# Fitting a helical minibinder to a poplar Bet v I family protein

A side chain that enters an interface gives up its contact with water and needs something in return. This site complicates the exchange, because it interleaves greasy and aromatic side chains with charged groups and accessible backbone. Where should a binder offer a hydrogen bond, and where a hydrocarbon surface?

The target is a Bet v I/Major latex protein domain-containing protein from Populus, and the binder is a 71-residue miniprotein that meets it with helices 1 and 4. Every structure here is computed, and every effect on binding is a judgement drawn from the modelled interface, with nothing measured.

Target sequence: MTYSKSIETKLNGATPDQFYKIFREQASLLRGICGDIVNDIQLADGTKTWKAAPGNRKWIHYSIAPSGNVMKVKDEVETVDDPTKTISFKVLTGAIRDNIIGFKLEVSDDNIARWTVAYTNVAPDDYLNLLESISKTVDNYYAQLN

Starting binder: SAAAARKRELQRIAKRVMEDPAIFEREYGGELAQRQQQQQQTQQQREENAREREAAYQQFLFDLIMMIKAQ

In silico complex, binder last:
Amino acid sequence: MTYSKSIETKLNGATPDQFYKIFREQASLLRGICGDIVNDIQLADGTKTWKAAPGNRKWIHYSIAPSGNVMKVKDEVETVDDPTKTISFKVLTGAIRDNIIGFKLEVSDDNIARWTVAYTNVAPDDYLNLLESISKTVDNYYAQLN
Amino acid sequence: SAAAARKRELQRIAKRVMEDPAIFEREYGGELAQRQQQQQQTQQQREENAREREAAYQQFLFDLIMMIKAQ
């Protein structure tokens, strides 16, 4: 049985295009922009580019508040739909794979970033809160640039 | 202050370059591009050169972000 749950962040600093571009082709920058949350991020399994395309794989090392424990997740891009600013990922390996099987970013023209997490057992509130924190940090980064 | 002015300048550069990778190629990537132009190139070399340029672009932006945060 597969369930989903979402969290939304209102974008006050980044435009939808700016926010989407981070995940669409500049995810390498997350360890700089969100260094307290994203401890490391690496291309995996022969993936050679940060431009998202189906089949491209990466490792992300997260720090989970409040414990500070590191969670390592490998994902693969499943779909990219630029007109709707949507990217979906499946979870391949990592501590969360027993429950969390995928996640999707949707960035609306109404300045909303939505993360949706697909799971099999337990509502993934800690992971959703982590994704929300990443969204708010990226948004704040662009608030300072703009 | 001088530090605040420096930070704003770095932020302006970051915004421009994040929005348009061609600005990186034109204004900051010259030595790499010049070296690659001097090479005789196969299809595999062209693909590797493109990946090297992307990596330099991502590294440039990362370094710039870290400089901004140090201000």

Each design makes substitutions in the parent sequence, meaning the best binder so far, and is compared with it.

## Along the two contact helices

Q: Binder F62, on helix 4, rests against target R31 and G32. Should we expect F62→Y to boost binding?

A: No, the prediction is for little change. Tyrosine keeps the same contacts, so the ring probably does the work while the hydroxyl adds little. The parent sequence stands.

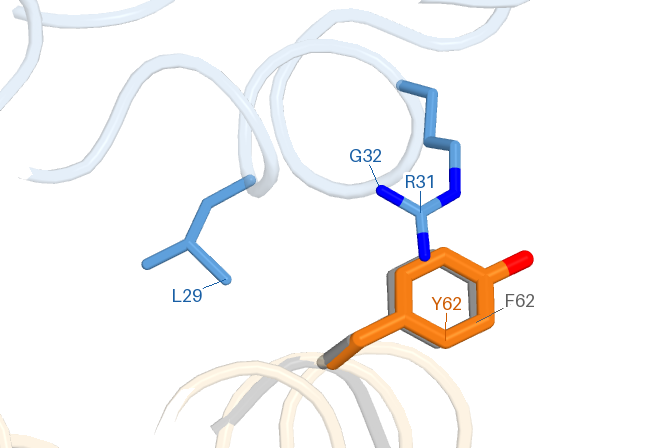
F62→Y beside target L29, R31 and G32, with the old side chain gray, the new one orange and target residues blue. In every panel, a dashed line is a polar contact in that particular model; the description keeps to bonds found in a majority of the models.

Q: Binder K15 touches target L145 and hydrogen-bonds to N146, while binder E54 hydrogen-bonds to target T49 and the W50 backbone. Would a design with K15→A and E54→Q outcompete the parent sequence?

A: No, it is predicted to lose, and it has no reliable modelled placement. Alanine lacks lysine's reach, and glutamine replaces a charged acceptor with a neutral amide. Either could be responsible, and neither is kept.

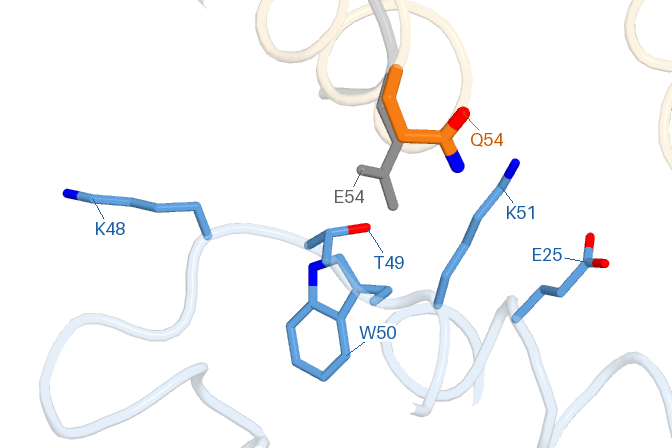
E54→Q near target K48, T49, W50 and K51.

Q: Binder K7, on helix 1, only grazes target Q144. If we introduce K7→R, what happens to binding?

A: Predicted binding stays put. Arginine finds no lasting partner, although binder Q11 now reaches target Q144. Position 7 seems too peripheral for this exchange to matter, so lysine stays.

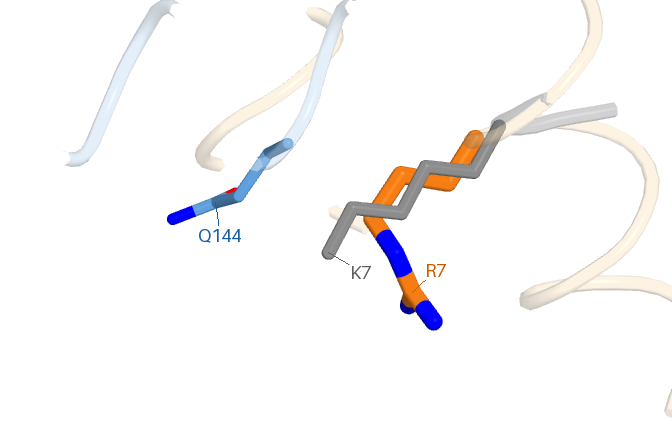
K7→R near target Q144.

Q: Binder M18 lies against target Y141, its backbone hydrogen-bonded to K21 and Q26. Binder Q58 touches target W50 and hydrogen-bonds to S28 and the E25 backbone. How does a design with M18→P and Q58→Y fare?

A: It fares far worse in the prediction, which yields no trustworthy arrangement of the complex. Proline distorts helices and could disturb those backbone bonds, but tyrosine's share cannot be separated out. Both are dropped.

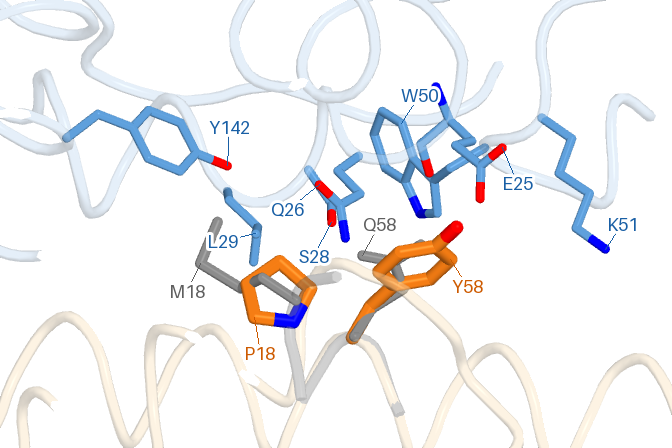
Q58→Y and M18→P laid onto the earlier design's pose, with target E25, Q26, S28, L29, W50 and Y142.

## The edges and the glycine patch

Q: Binder Q11 touches target L145, and binder R51 lies against target K48. What verdict should we give Q11→M with R51→I?

A: Favourable: predicted binding rises greatly. M11 covers both Q144 and L145 of the target, and I51 keeps the contact with K48. Methionine plausibly suits the leucine better than an amide does, while isoleucine removes a positive charge beside a lysine. The credit cannot be divided, and both enter the new parent sequence.

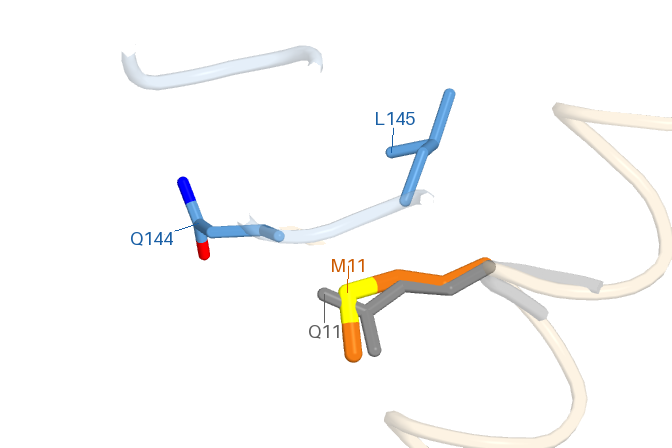
Q11→M with target Q144 and L145.

Q: In this parent sequence, binder F62 still covers target R31 and G32. Should we expect a boost from F62→Y now?

A: No, predicted binding is again about level. The contacts are unchanged, suggesting that the substitutions elsewhere have not altered this patch's needs. F62 stays.

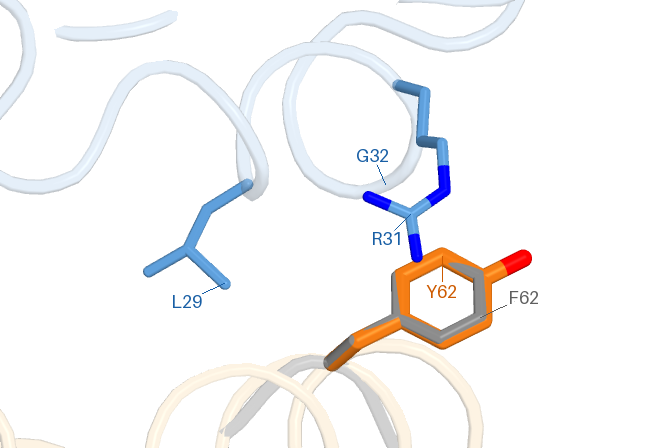
F62→Y with target L29, R31 and G32.

Q: Binder E54 bonds to target T49 and the W50 backbone, and binder K69 to the target's G32 backbone. Would a design with E54→M and K69→F outcompete the parent sequence?

A: No, it is predicted to lose heavily, and its position on the target becomes uncertain. Neither new side chain can replace the old hydrogen bonds, which may leave polar target groups unsatisfied. We cannot tell which substitution costs more, and neither is retained.

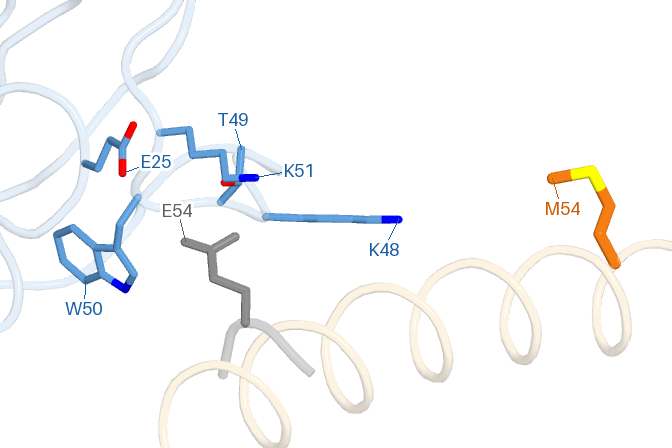
E54→M laid onto the earlier design's pose, near target K48, T49, W50 and K51.

Q: Suppose we enlarge binder F62, the ring over target R31 and G32, with F62→W. What happens to binding?

A: Predicted binding falls sharply. Tryptophan touches the same residues, so the contacts do not explain the loss. Perhaps its fused rings sit awkwardly where a single ring can lie close to glycine. The parent sequence stands.

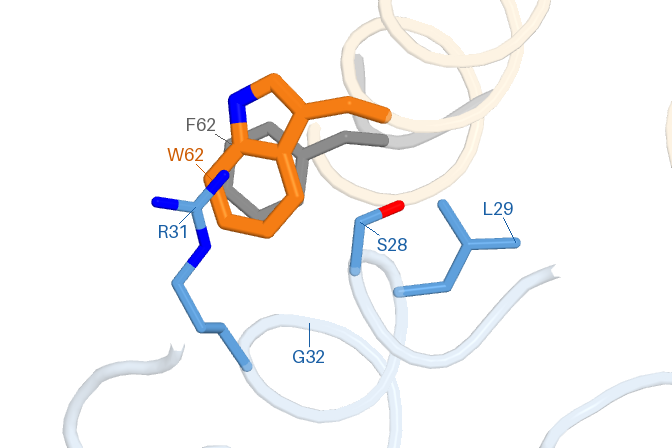
F62→W with target S28, L29, R31 and G32.

Q: Binder Q58 meets target E25, S28 and W50, one helical turn from binder F62 on target R31 and G32. How does Q58→E with F62→Q fare?

A: Far worse, by prediction. E58 touches and hydrogen-bonds to target W50 but loses the bonds to E25 and S28. Q62 bonds to the target's S28 backbone and gives up R31 and G32. Losing the ring and placing an acid near E25 are both plausible costs, and the pair is discarded.

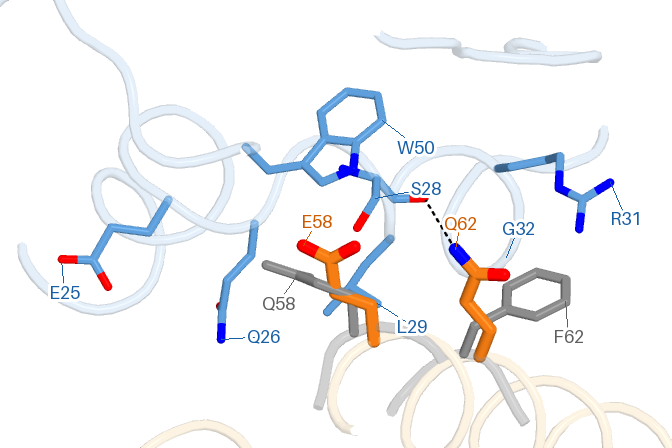
Q58→E and F62→Q among target E25, S28, R31, G32 and W50.

## Helix 1 and the surface around target Y141

Q: Binder M11 covers target Q144 and L145. Binder E19 hydrogen-bonds to target Q18 and, through its own backbone, to K21. What is the verdict on M11→F with E19→L?

A: Unfavourable: predicted binding goes down. F11 keeps methionine's partners, and L19 keeps only the backbone bond. Binder Y57 also loses its hydrogen bond to target Q26. A rigid ring may shift the fit, or leucine may suit its polar surroundings poorly. Neither is kept.

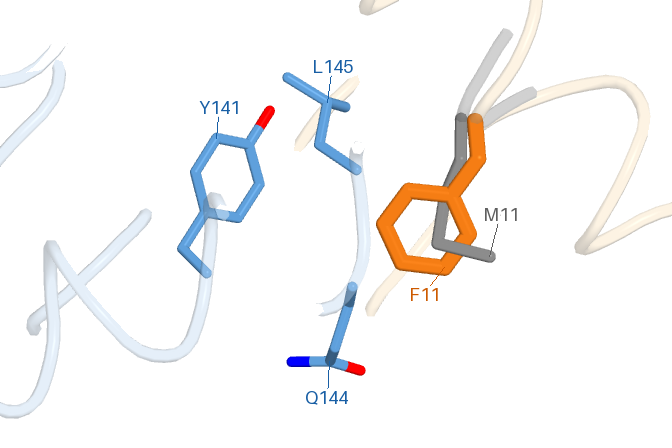
M11→F with target Y141, Q144 and L145.

Q: Binder E19 bonds to target Q18 and K21, and binder F62 covers target R31 and G32. Should we expect E19→Y with F62→Y to boost binding?

A: No, expect about the same. Y62 keeps its contacts and Y19 its backbone bond to target K21, but the bond to target Q18 disappears, as does the one from binder M18 to K21. Since F62→Y alone is neutral, the Q18 bond appears dispensable, and its loss is unlikely to explain the previous design by itself. The parent sequence stands.

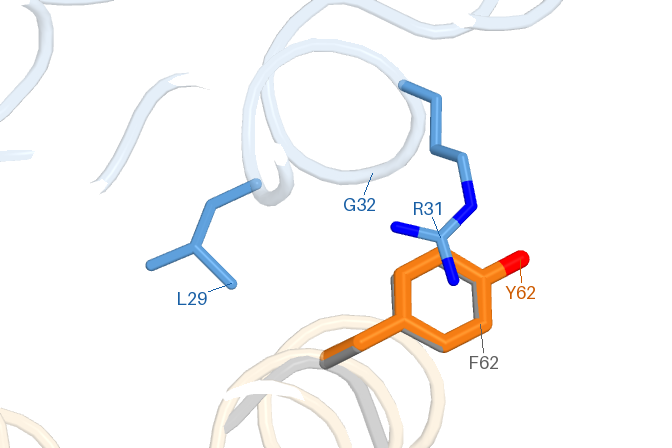
F62→Y next to target L29, R31 and G32.

Q: Binder A14 makes only glancing contact with target Y141 and L145. Would A14→D outcompete the parent sequence?

A: No, it is predicted to lose badly, with no dependable docking position. Aspartate probably forces a charge into a tight, largely nonpolar space, and it also favours helices less than alanine does. A residue with little contact can still be hard to replace, and A14 stays.

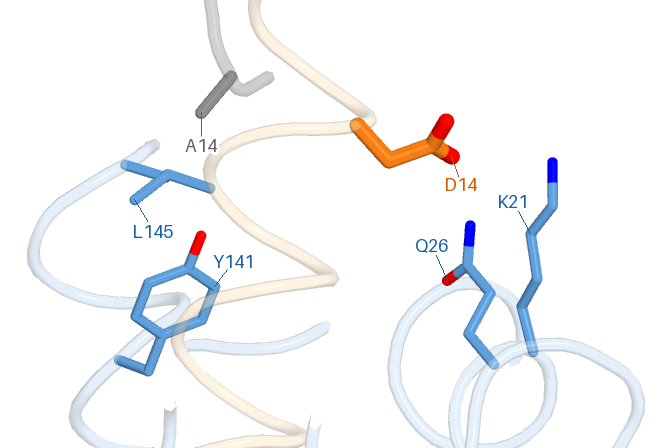
A14→D laid onto the earlier design's pose, with target K21, Q26, Y141 and L145.

Q: Binder K69 hydrogen-bonds to the backbone of target G32. If we introduce K69→N, what happens?

A: Predicted binding decreases. Asparagine keeps that bond and adds one to target Y141, while binder M18 shifts from target Y141 to Y142. That shift, or the loss of lysine's length and charge, may outweigh the added bond. K69 is retained.

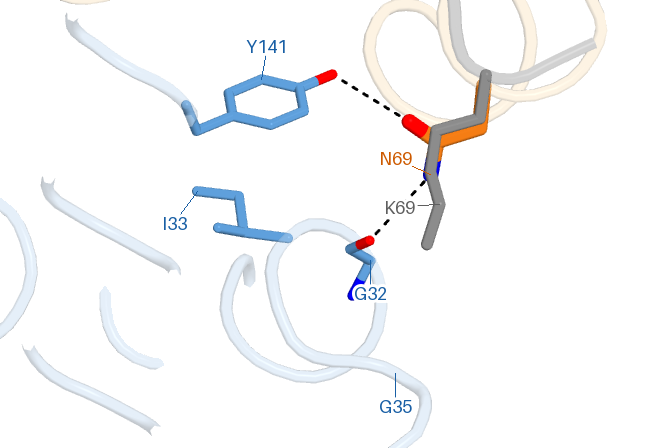
K69→N with target G32, I33, G35 and Y141.

Q: Binder M11 covers target Q144 and L145, and binder F62 covers target R31 and G32. How does M11→Q with F62→D fare?

A: It is predicted to fare far worse. Q11 retains only target L145, and D62 trades the ring's contacts for a salt bridge to target R31. An exposed ion pair probably repays little of the lost nonpolar surface, though the two substitutions cannot be weighed separately. Both are dropped.

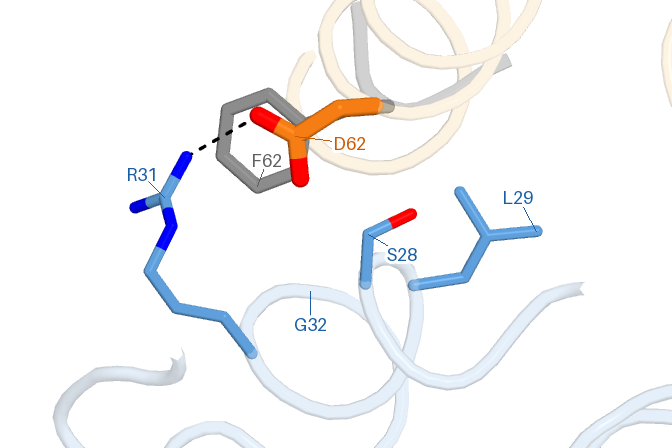
F62→D with target S28, L29, R31 and G32.

Q: Binder M18 touches target Y141 and makes backbone bonds to K21 and Q26. What verdict should we give M18→F?

A: Strongly unfavourable in the prediction. F18 touches target L29 and Y141, and binder E19 settles against target Q18, but position 18's backbone bonds vanish. Binder K15 also comes off target L145, and binder Y57 loses its bond to target Q26. The rigid ring seems to displace neighbours that flexible methionine accommodates, so M18 stays.

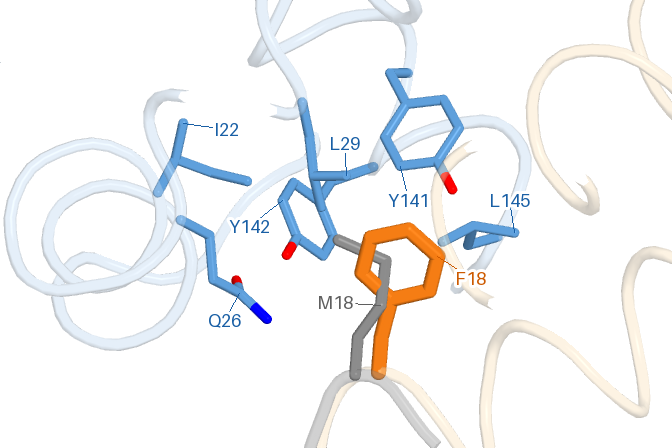
M18→F among target I22, Q26, L29, Y141, Y142 and L145.

Q: Binder M18 meets target K21, Q26 and Y141, and binder E54 meets target T49 and W50. Should we expect a boost from M18→W with E54→S?

A: No, expect a steep decline. W18 reaches target I22, Q26, L29, I33, Y141 and Y142, hydrogen-bonding to Q26 and Y142 and keeping the backbone bond to K21. However, S54 holds onto nothing, binder K15 leaves target L145, and binder E19 loses its bonds to target Q18 and K21. Crowding at 18 and the short serine at 54 may both contribute. Neither is kept.

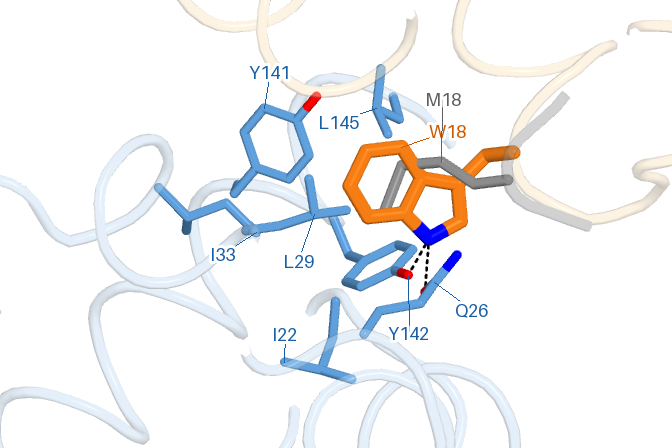
M18→W among target I22, Q26, L29, I33, Y141 and Y142.

## Helix 4 between target W50 and R31

Q: Binder Q58 hydrogen-bonds to target S28 and the E25 backbone while touching W50. Would Q58→F outcompete the parent sequence?

A: Yes, by a wide predicted margin. F58 gives up those bonds and nestles against target Q26, S28, L29 and W50. Binder M18 also gains contact with target L29, and binder E54 with target W50. This hollow apparently rewards nonpolar filling more than hydrogen bonding. The earlier Q58→Y came with M18→P, so it never tested a ring here alone. F58 joins the parent sequence.

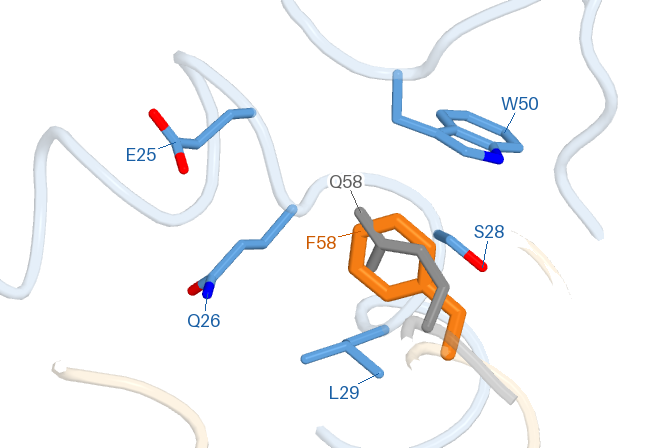
Q58→F among target E25, Q26, S28, L29 and W50.

Q: Binder A55 has no persistent partner on the target, and binder F62 covers target R31 and G32. If we introduce A55→R with F62→Y, what happens?

A: Predicted binding holds about steady. R55 finds no partner either, and Y62 adds a hydrogen bond to target R31 alongside the ring's usual contacts. Water probably competes for that bond, leaving little gain. Neither substitution is carried forward.

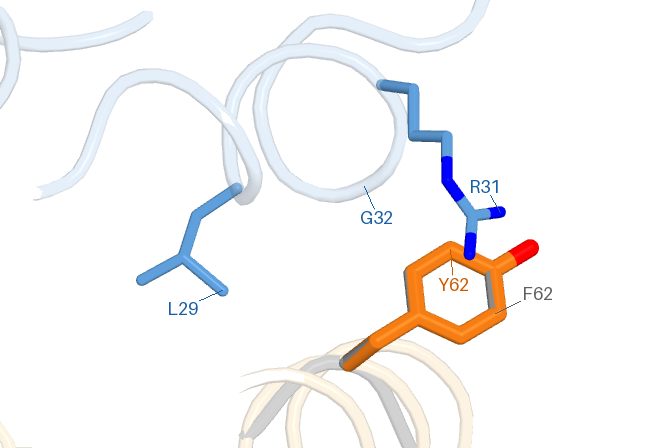
F62→Y beside target L29, R31 and G32.

## What this target wants

The best design carries Q11→M, R51→I and Q58→F. It has a confidently modelled interface and is predicted to bind far better than the starting binder.

Final binder: SAAAARKRELMRIAKRVMEDPAIFEREYGGELAQRQQQQQQTQQQREENAIEREAAYFQFLFDLIMMIKAQ

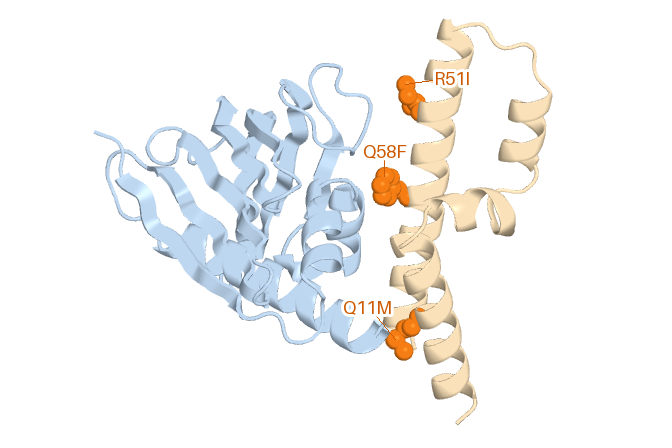
The final complex, with the target pale blue, the binder pale orange and side chains that differ from the start as orange spheres.

The predictions favour a nonpolar centre on binder helix 4. Position 58 does best with phenylalanine between target L29 and W50, and position 62 wants a single aromatic ring, phenylalanine or tyrosine, over target R31 and G32. Binder L61 and I65, never varied, extend this surface across target L29, I33 and Y141.

On helix 1, they favour flexible methionine at 18 against target L29 and Y141, with small alanine at 14. At the edges, binder M11 by target L145 and binder I51 by target K48 are favoured as a pair.

Polar side chains appear worth keeping around this centre: binder K69 for the target's G32 backbone and, on the weaker evidence of paired substitutions, binder E54 for target T49 and W50 and binder K15 for target N146. Binder Y57, also never varied, bonds to target Q26. Positions 7, 19 and 55 tolerate some change.

The predictions argue against aspartate at 14, rings or proline at 18, asparagine at 69, and tryptophan or small polar residues at 62, although several of these appear only in pairs. They favour side chains that fit without disturbing their neighbours over those that simply add another hydrogen bond or salt bridge.